Minibinder mutations against a Thermoactinomycetaceae phospholipid N-methyltransferase

A tryptophan near the N terminus marked one end of the binding site on the target, a phospholipid N-methyltransferase from Thermoactinomycetaceae. The binder was a helical protein of 72 residues. Nothing here was measured: all structures and effects on binding are predictions.

Target sequence: MSWRQRVQFLSRFLQNPKKIGSVTPSSRFLVEALLDPVDWAKVKTIVELGAGTGVLTRKIARRIRDDSHVYIFEQDSKLAQALKARYPQMIHCSDAKQLSFELEMNGVHQVDCIISSLPFANFSMKERVILLKGIQQVLAQKGVFIAYQYSLQMRGLFEEYFPHVDTRFIPFNLPPSFVYICRKDPCIHLKLDRKKNTLLTI

Starting binder: NPPTPEEQERLLEFAIAQLAQEVNEEMGDAEFEAFLAEVHKNFSPQFSPDQLRRMRRRLRRHYREVMAAARQ

A model of the two together, with the target as the first chain:
Amino acid sequence: MSWRQRVQFLSRFLQNPKKIGSVTPSSRFLVEALLDPVDWAKVKTIVELGAGTGVLTRKIARRIRDDSHVYIFEQDSKLAQALKARYPQMIHCSDAKQLSFELEMNGVHQVDCIISSLPFANFSMKERVILLKGIQQVLAQKGVFIAYQYSLQMRGLFEEYFPHVDTRFIPFNLPPSFVYICRKDPCIHLKLDRKKNTLLTI
Amino acid sequence: NPPTPEEQERLLEFAIAQLAQEVNEEMGDAEFEAFLAEVHKNFSPQFSPDQLRRMRRRLRRHYREVMAAARQ
Repeated sequence: MSWRQRVQFLSRFLQNPKKIGSVTPSSRFLVEALLDPVDWAKVKTIVELGAGTGVLTRKIARRIRDDSHVYIFEQDSKLAQALKARYPQMIHCSDAKQLSFELEMNGVHQVDCIISSLPFANFSMKERVILLKGIQQVLAQKGVFIAYQYSLQMRGLFEEYFPHVDTRFIPFNLPPSFVYICRKDPCIHLKLDRKKNTLLTI
Repeated sequence: NPPTPEEQERLLEFAIAQLAQEVNEEMGDAEFEAFLAEVHKNFSPQFSPDQLRRMRRRLRRHYREVMAAARQ
């Protein structure tokens, strides 16, 4: 895609107010944009990739059903230790590139939701492919993969792995962020929302 | 509902940040001016003349910095 096409795309994207998140400051709008697409009543297994200090982990814990399972991937050993101490009921793993293996070792073949804070733009193309193949392989047909990034750079690659990618911009996060909502199937709630919440199929 | 003036300024800052990522040392002066013309054309319906002037000024400053760094 040329810089001319990207300028035109950005202009159309920013002119659609439904694609623009709240303009009030705070990471809470990023958290809401990551968590609101999830049908929490139906999620039985969820994966968080790149849990960090557990900001999203805490919000997931508050929303998940008691009979649901949470897998947390964090590679930094100190952060992972803190997460294990705080959430002993969750399943703790380190290497997101081993996603399918870790799930299989626990008898899990598919998951309903994967939420990622991983900085895909900082990984090599080989690492990006390993991660996206693993995500695609374990995500249930009706599941959702949700990721945020600080640019549109990853949009094309996400579209190679998922036929349905809805992109939202959160301008007042620090830094400003794009949320990618990736599905294998179109949204299933059958026109209850007359406009599918699909922002970037231009 | 249209954006408030505060929201409009934040959209401007985001647009500038994203557009700045398109500028690189391989872009010559003529291509950079074509880039600015395309930016002005596409964003003029959304931003005020003052906002467009500030956007172009900041992108030019960024271009000069990129080119100066590349000559080092």

In the starting model, binder E22, M27, E31, A34, F35 and E38 surrounded that tryptophan, target W3. The binder's first two helices also covered target V7, L10, S11 and L14. Each mutant was made from, and compared with, the best design so far, called the template.

When L19M was introduced into the template, predicted binding was essentially unchanged. Methionine lay against target V7 and L10 just as this helix 1 leucine had, although binder N42 lost its backbone hydrogen bond to target S11. A flexible hydrophobic side chain of similar size apparently served equally well. The template stayed as it was.

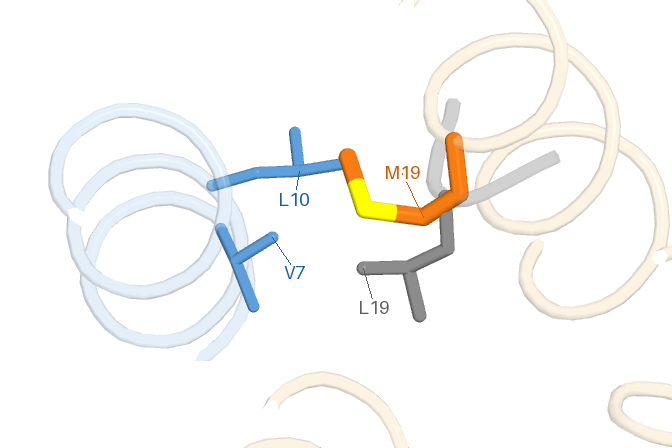
Binder L19M beside target V7 and L10, with the old side chain gray, the new one orange and target residues blue. Only one of the repeated predictions is pictured each time, with dashes for its possible hydrogen bonds; the discussion ignores those that don't recur across predictions.

The computed consequence of R10Q with N42S was preserved binding. In helix 1, glutamine kept the arginine's contact with target F172 but lost its hydrogen bond to the target V23 backbone. In helix 2, serine only grazed target V7, Q8 and S11, where asparagine had sat snugly and made a backbone hydrogen bond. The pair was not carried forward.

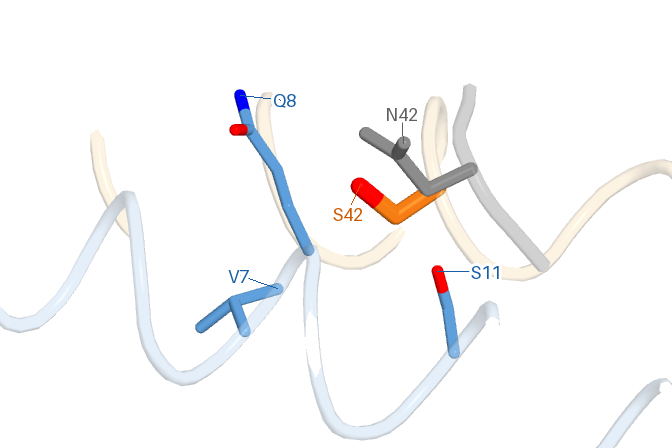
Binder N42S with target V7, Q8 and S11.

The R10Q, R58I mutant was predicted to bind more tightly than the template. Q10 gave up the arginine's contacts with target V23 and F172 and only brushed target T24 and Y150. In helix 3, I58 rested against target N122, whereas R58 had had no steady partner. Binder E6 also gained a hydrogen bond to target T53, and binder E13 reached target P119, while binder L19 slipped off target V7. The gain may have reflected this wider footprint, but neither mutation was tested alone. Both entered the template.

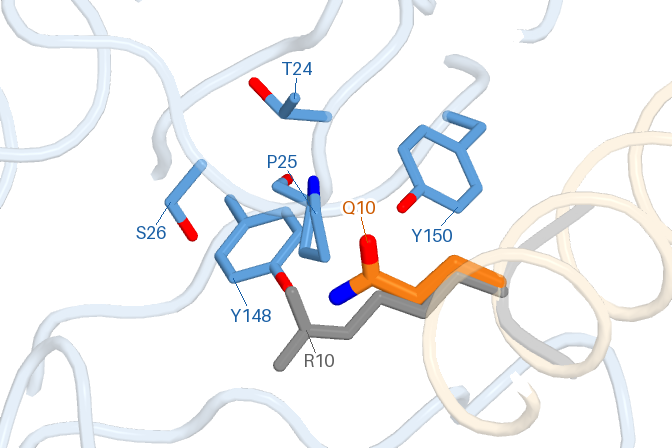
Binder R10Q near target T24, P25, S26, Y148 and Y150, with the old binder laid onto the new pose.

For E38K, the predicted verdict on binding was strongly unfavorable. This helix 2 glutamate had formed a salt bridge with target R4 and a hydrogen bond with target Q8, while lying against target W3 and V7. With lysine, the complex could not be modelled reliably. A positive charge facing R4 probably turned attraction into repulsion, and E38 was retained.

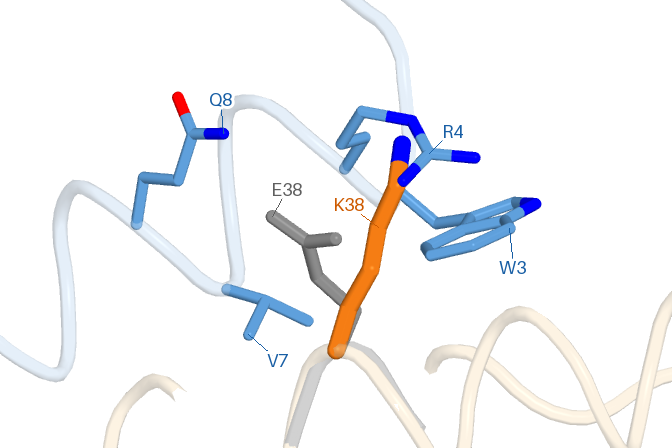
Binder E38K with target W3, R4, V7 and Q8, the mutant laid onto the earlier pose.

When I16F and E31R were introduced together, predicted binding was greatly weakened. Binder I16, in helix 1, had touched target N122, and binder E31, in helix 2, had hydrogen-bonded to target W3. No trustworthy placement emerged for the mutant. The ring may have been too bulky, or arginine, a poor hydrogen-bond acceptor, may have been ill suited to W3 and the nearby target arginines. The effects could not be separated, and both mutations were dropped.

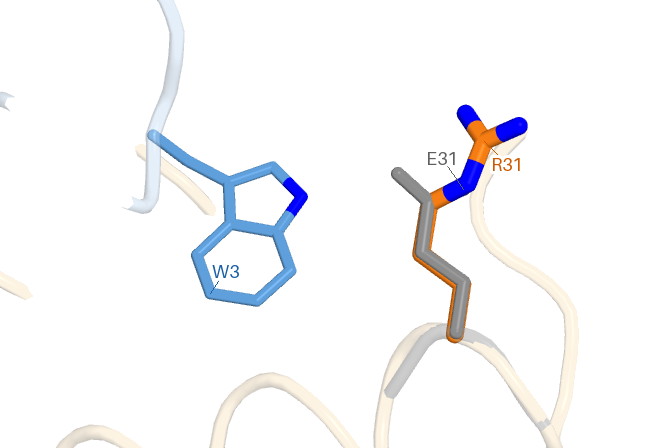
Binder E31R beside target W3, the mutant laid onto the earlier pose.

The modelled consequence of F14N was weaker binding. The helix 1 phenylalanine had nestled among target L14, Y150 and P175. Asparagine touched target F178 instead, and the binder shifted, losing its contacts with target T53 and P119. A small polar side chain presumably could not fill this largely hydrophobic pocket. The template kept F14.

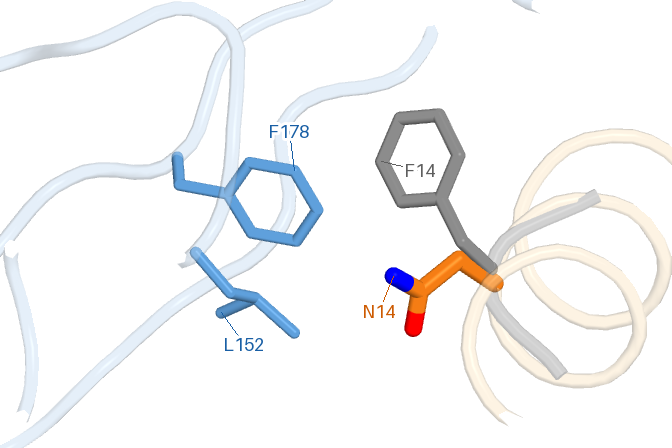
Binder F14N with target L152 and F178, the old binder laid onto the new pose.

The F14P, R61H mutant was expected to bind far less tightly than the template. Besides removing the ring from that pocket, it replaced a helix 3 arginine that had hydrogen-bonded to the target N122 backbone and leaned on target S124. The model gave no dependable binding position. Proline could have disrupted helix 1, and histidine may have been too short to reach N122, but their shares of the loss were unknown. Neither was kept.

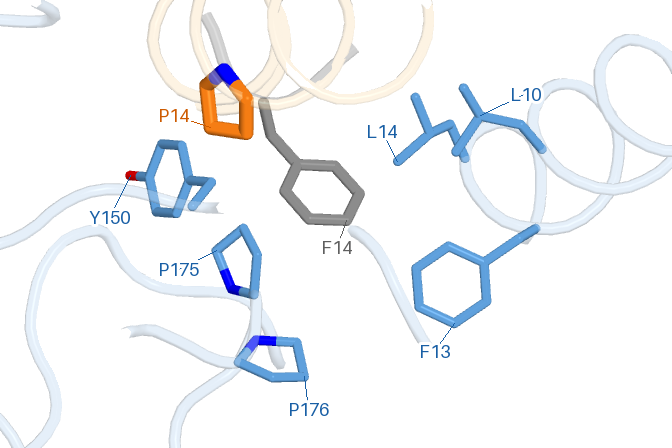
Binder F14P with target L10, F13, L14, Y150, P175 and P176, the mutant laid onto the earlier pose.

For L19V, the computed verdict was unfavorable. Leucine had sat against target L10, whereas valine only skimmed target V7 and L10, and the more distant contacts with target T53 and P119 disappeared. Since methionine had been tolerated, the position seemed to need more reach than valine offered; valine's branching also suits helices less well. L19 remained.

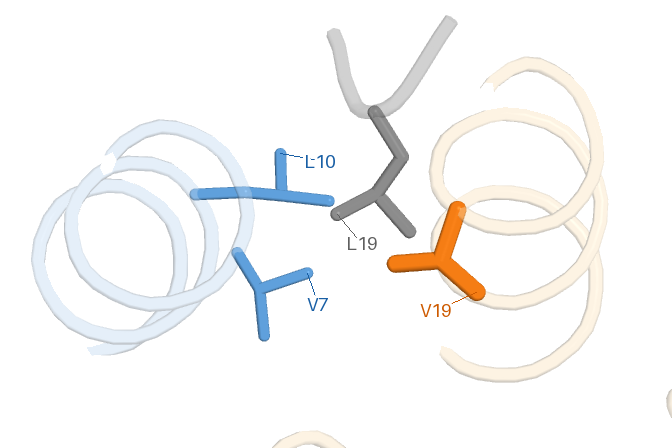
Binder L19V beside target V7 and L10.

When P3L and M27A were introduced, modelled binding stayed about the same. Neither proline nor leucine at binder position 3, ahead of helix 1, held a steady target contact. Alanine in the loop after that helix lost the methionine's contact with target W3, which suggested that this part of the tryptophan's surroundings was dispensable. The template was left alone.

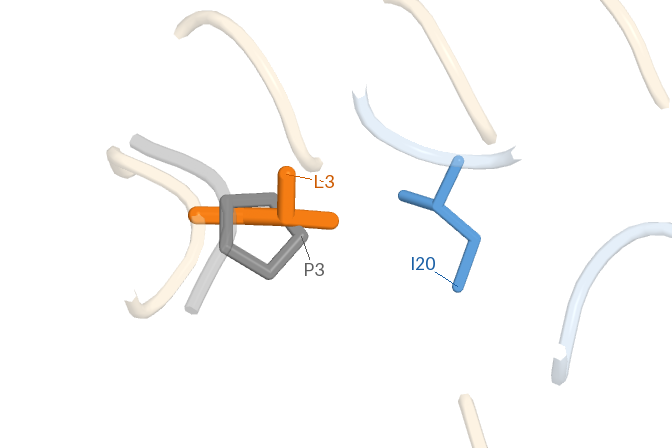
Binder P3L near target I20.

The predicted consequence of E13W with A17L was weakened binding. In helix 1, E13 had touched target P119, and A17 had lain at the fringe of target A121, Y150 and S151. Neither larger replacement found a steady partner. The binder shifted, and although its L19 regained target V7, its E6 lost target T53 and its F14 lost target Y150. One or both side chains were probably too bulky for this face, and the pair was discarded.

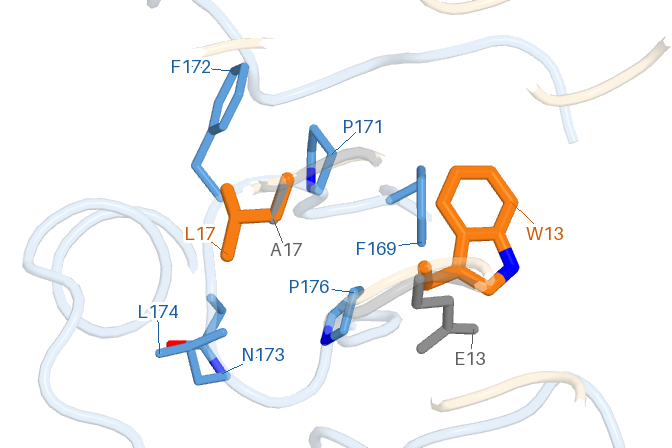
Binder A17L and E13W with target F169, P171, F172, N173, L174 and P176, the old binder laid onto the new pose.

The E7Q mutant was expected to bind more tightly than the template. The glutamate, early in helix 1, had made only glancing contact with target V23, while glutamine hydrogen-bonded to that residue's backbone. An amide can donate a hydrogen bond to a backbone carbonyl, which a charged carboxylate cannot, and this plausibly explained the gain. Q7 joined the template.

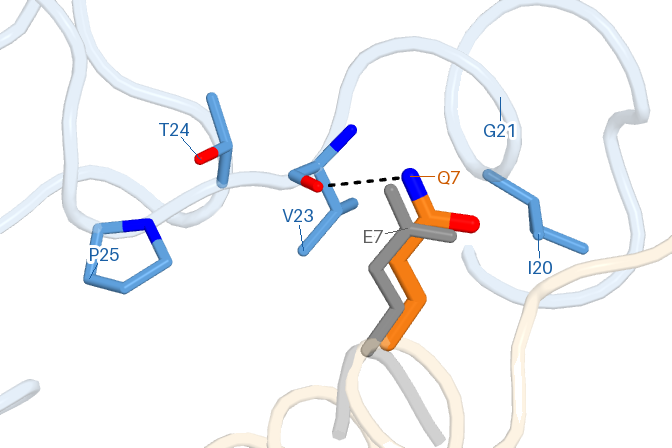
Binder E7Q with target I20, G21, V23, T24 and P25.

For E13N, the modelled verdict was favorable. Glutamate had lain against target P119 and Y150. Asparagine kept the P119 contact and added a hydrogen bond to target N122, against which binder I16 also settled. A short neutral amide seemed to fit this spot better than the longer acid, in keeping with the earlier suspicion that room was limited. N13 was carried forward.

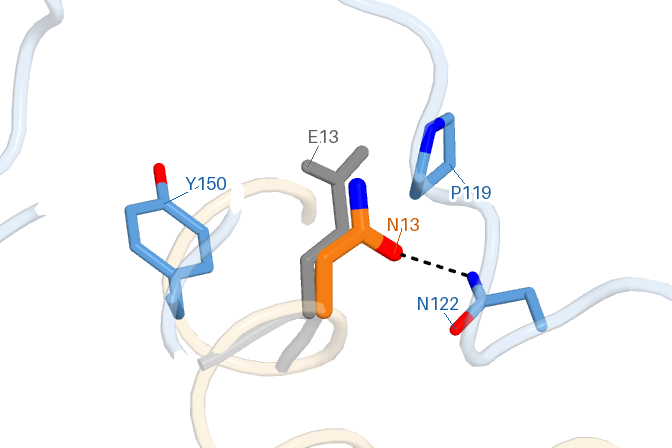
Binder E13N with target P119, N122 and Y150.

When F14Y and Q46L were introduced together, predicted binding improved. Tyrosine kept the phenylalanine's contacts with target L14, Y150 and P175, and exchanged target L10 and F13 for P176. In helix 2, leucine retained the glutamine's contact with target L14 and extended to target Q15. The pocket thus still held an aromatic ring, and target L14 gained a more hydrophobic neighbor. Either mutation could have supplied the benefit, and both were adopted.

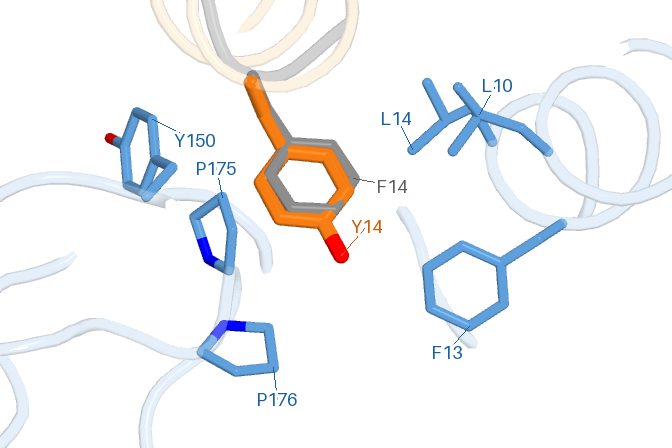
Binder F14Y with target L10, F13, L14, Y150, P175 and P176.

The computed consequence of N42S, this time alone, was little change in binding. Serine kept the backbone hydrogen bond to target S11 but lost the one to target Q15, along with close contact with target V7 and Q8. Binder L19 and E38 picked up contacts with V7 and Q8 respectively, perhaps compensating. The template kept N42.

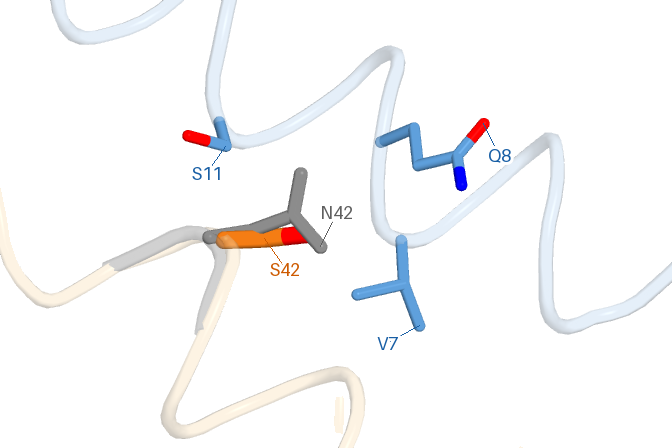
Binder N42S with target V7, Q8 and S11.

The A20Q mutant was predicted to bind about as well as the template. The helix 1 alanine had hardly reached target Q153, whereas glutamine hydrogen-bonded to it and to the target A121 backbone. Binder Q10 gained target P25, while binder Q21 lost target S151. The contacts did not explain why the new hydrogen bonds brought no benefit. A20 was retained.

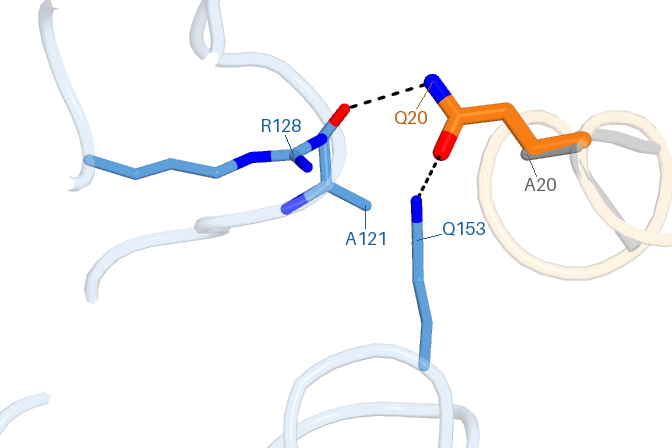
Binder A20Q with target A121, R128 and Q153.

The best design overall carried E7Q, R10Q, E13N, F14Y, Q46L and R58I. It was predicted to bind far better than the starting binder, with a confidently modelled interface, although the Q7 hydrogen bond was not among its steady contacts.

Final binder: NPPTPEQQEQLLNYAIAQLAQEVNEEMGDAEFEAFLAEVHKNFSPLFSPDQLRRMRRILRRHYREVMAAARQ

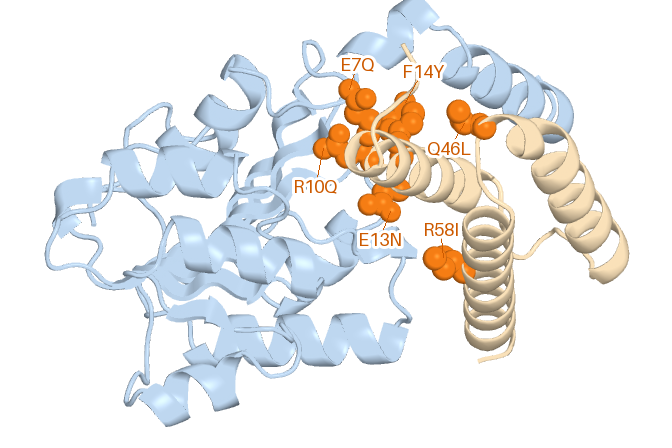
The final complex, with the target pale blue, the binder pale orange and side chains that differ from the start as orange spheres.

The predictions favored an acid at binder position 38 facing target R4, an aromatic ring at 14 among target L14, Y150 and P175, and a long hydrophobic side chain at 19 against target L10. They also favored neutral amides at binder positions 7 and 13, near the target V23 backbone and N122. Binder Q10, Y14, L46 and I58 were supported only as members of pairs. Binder E22, E31 and F35 around target W3, and binder R61 at target N122, stayed in the interface but were never tested singly, while positions 3, 20, 27 and 42 tolerated the changes tried. The models argued against lysine at 38, asparagine at 14 and valine at 19, and against the combinations F14P with R61H, I16F with E31R, and E13W with A17L.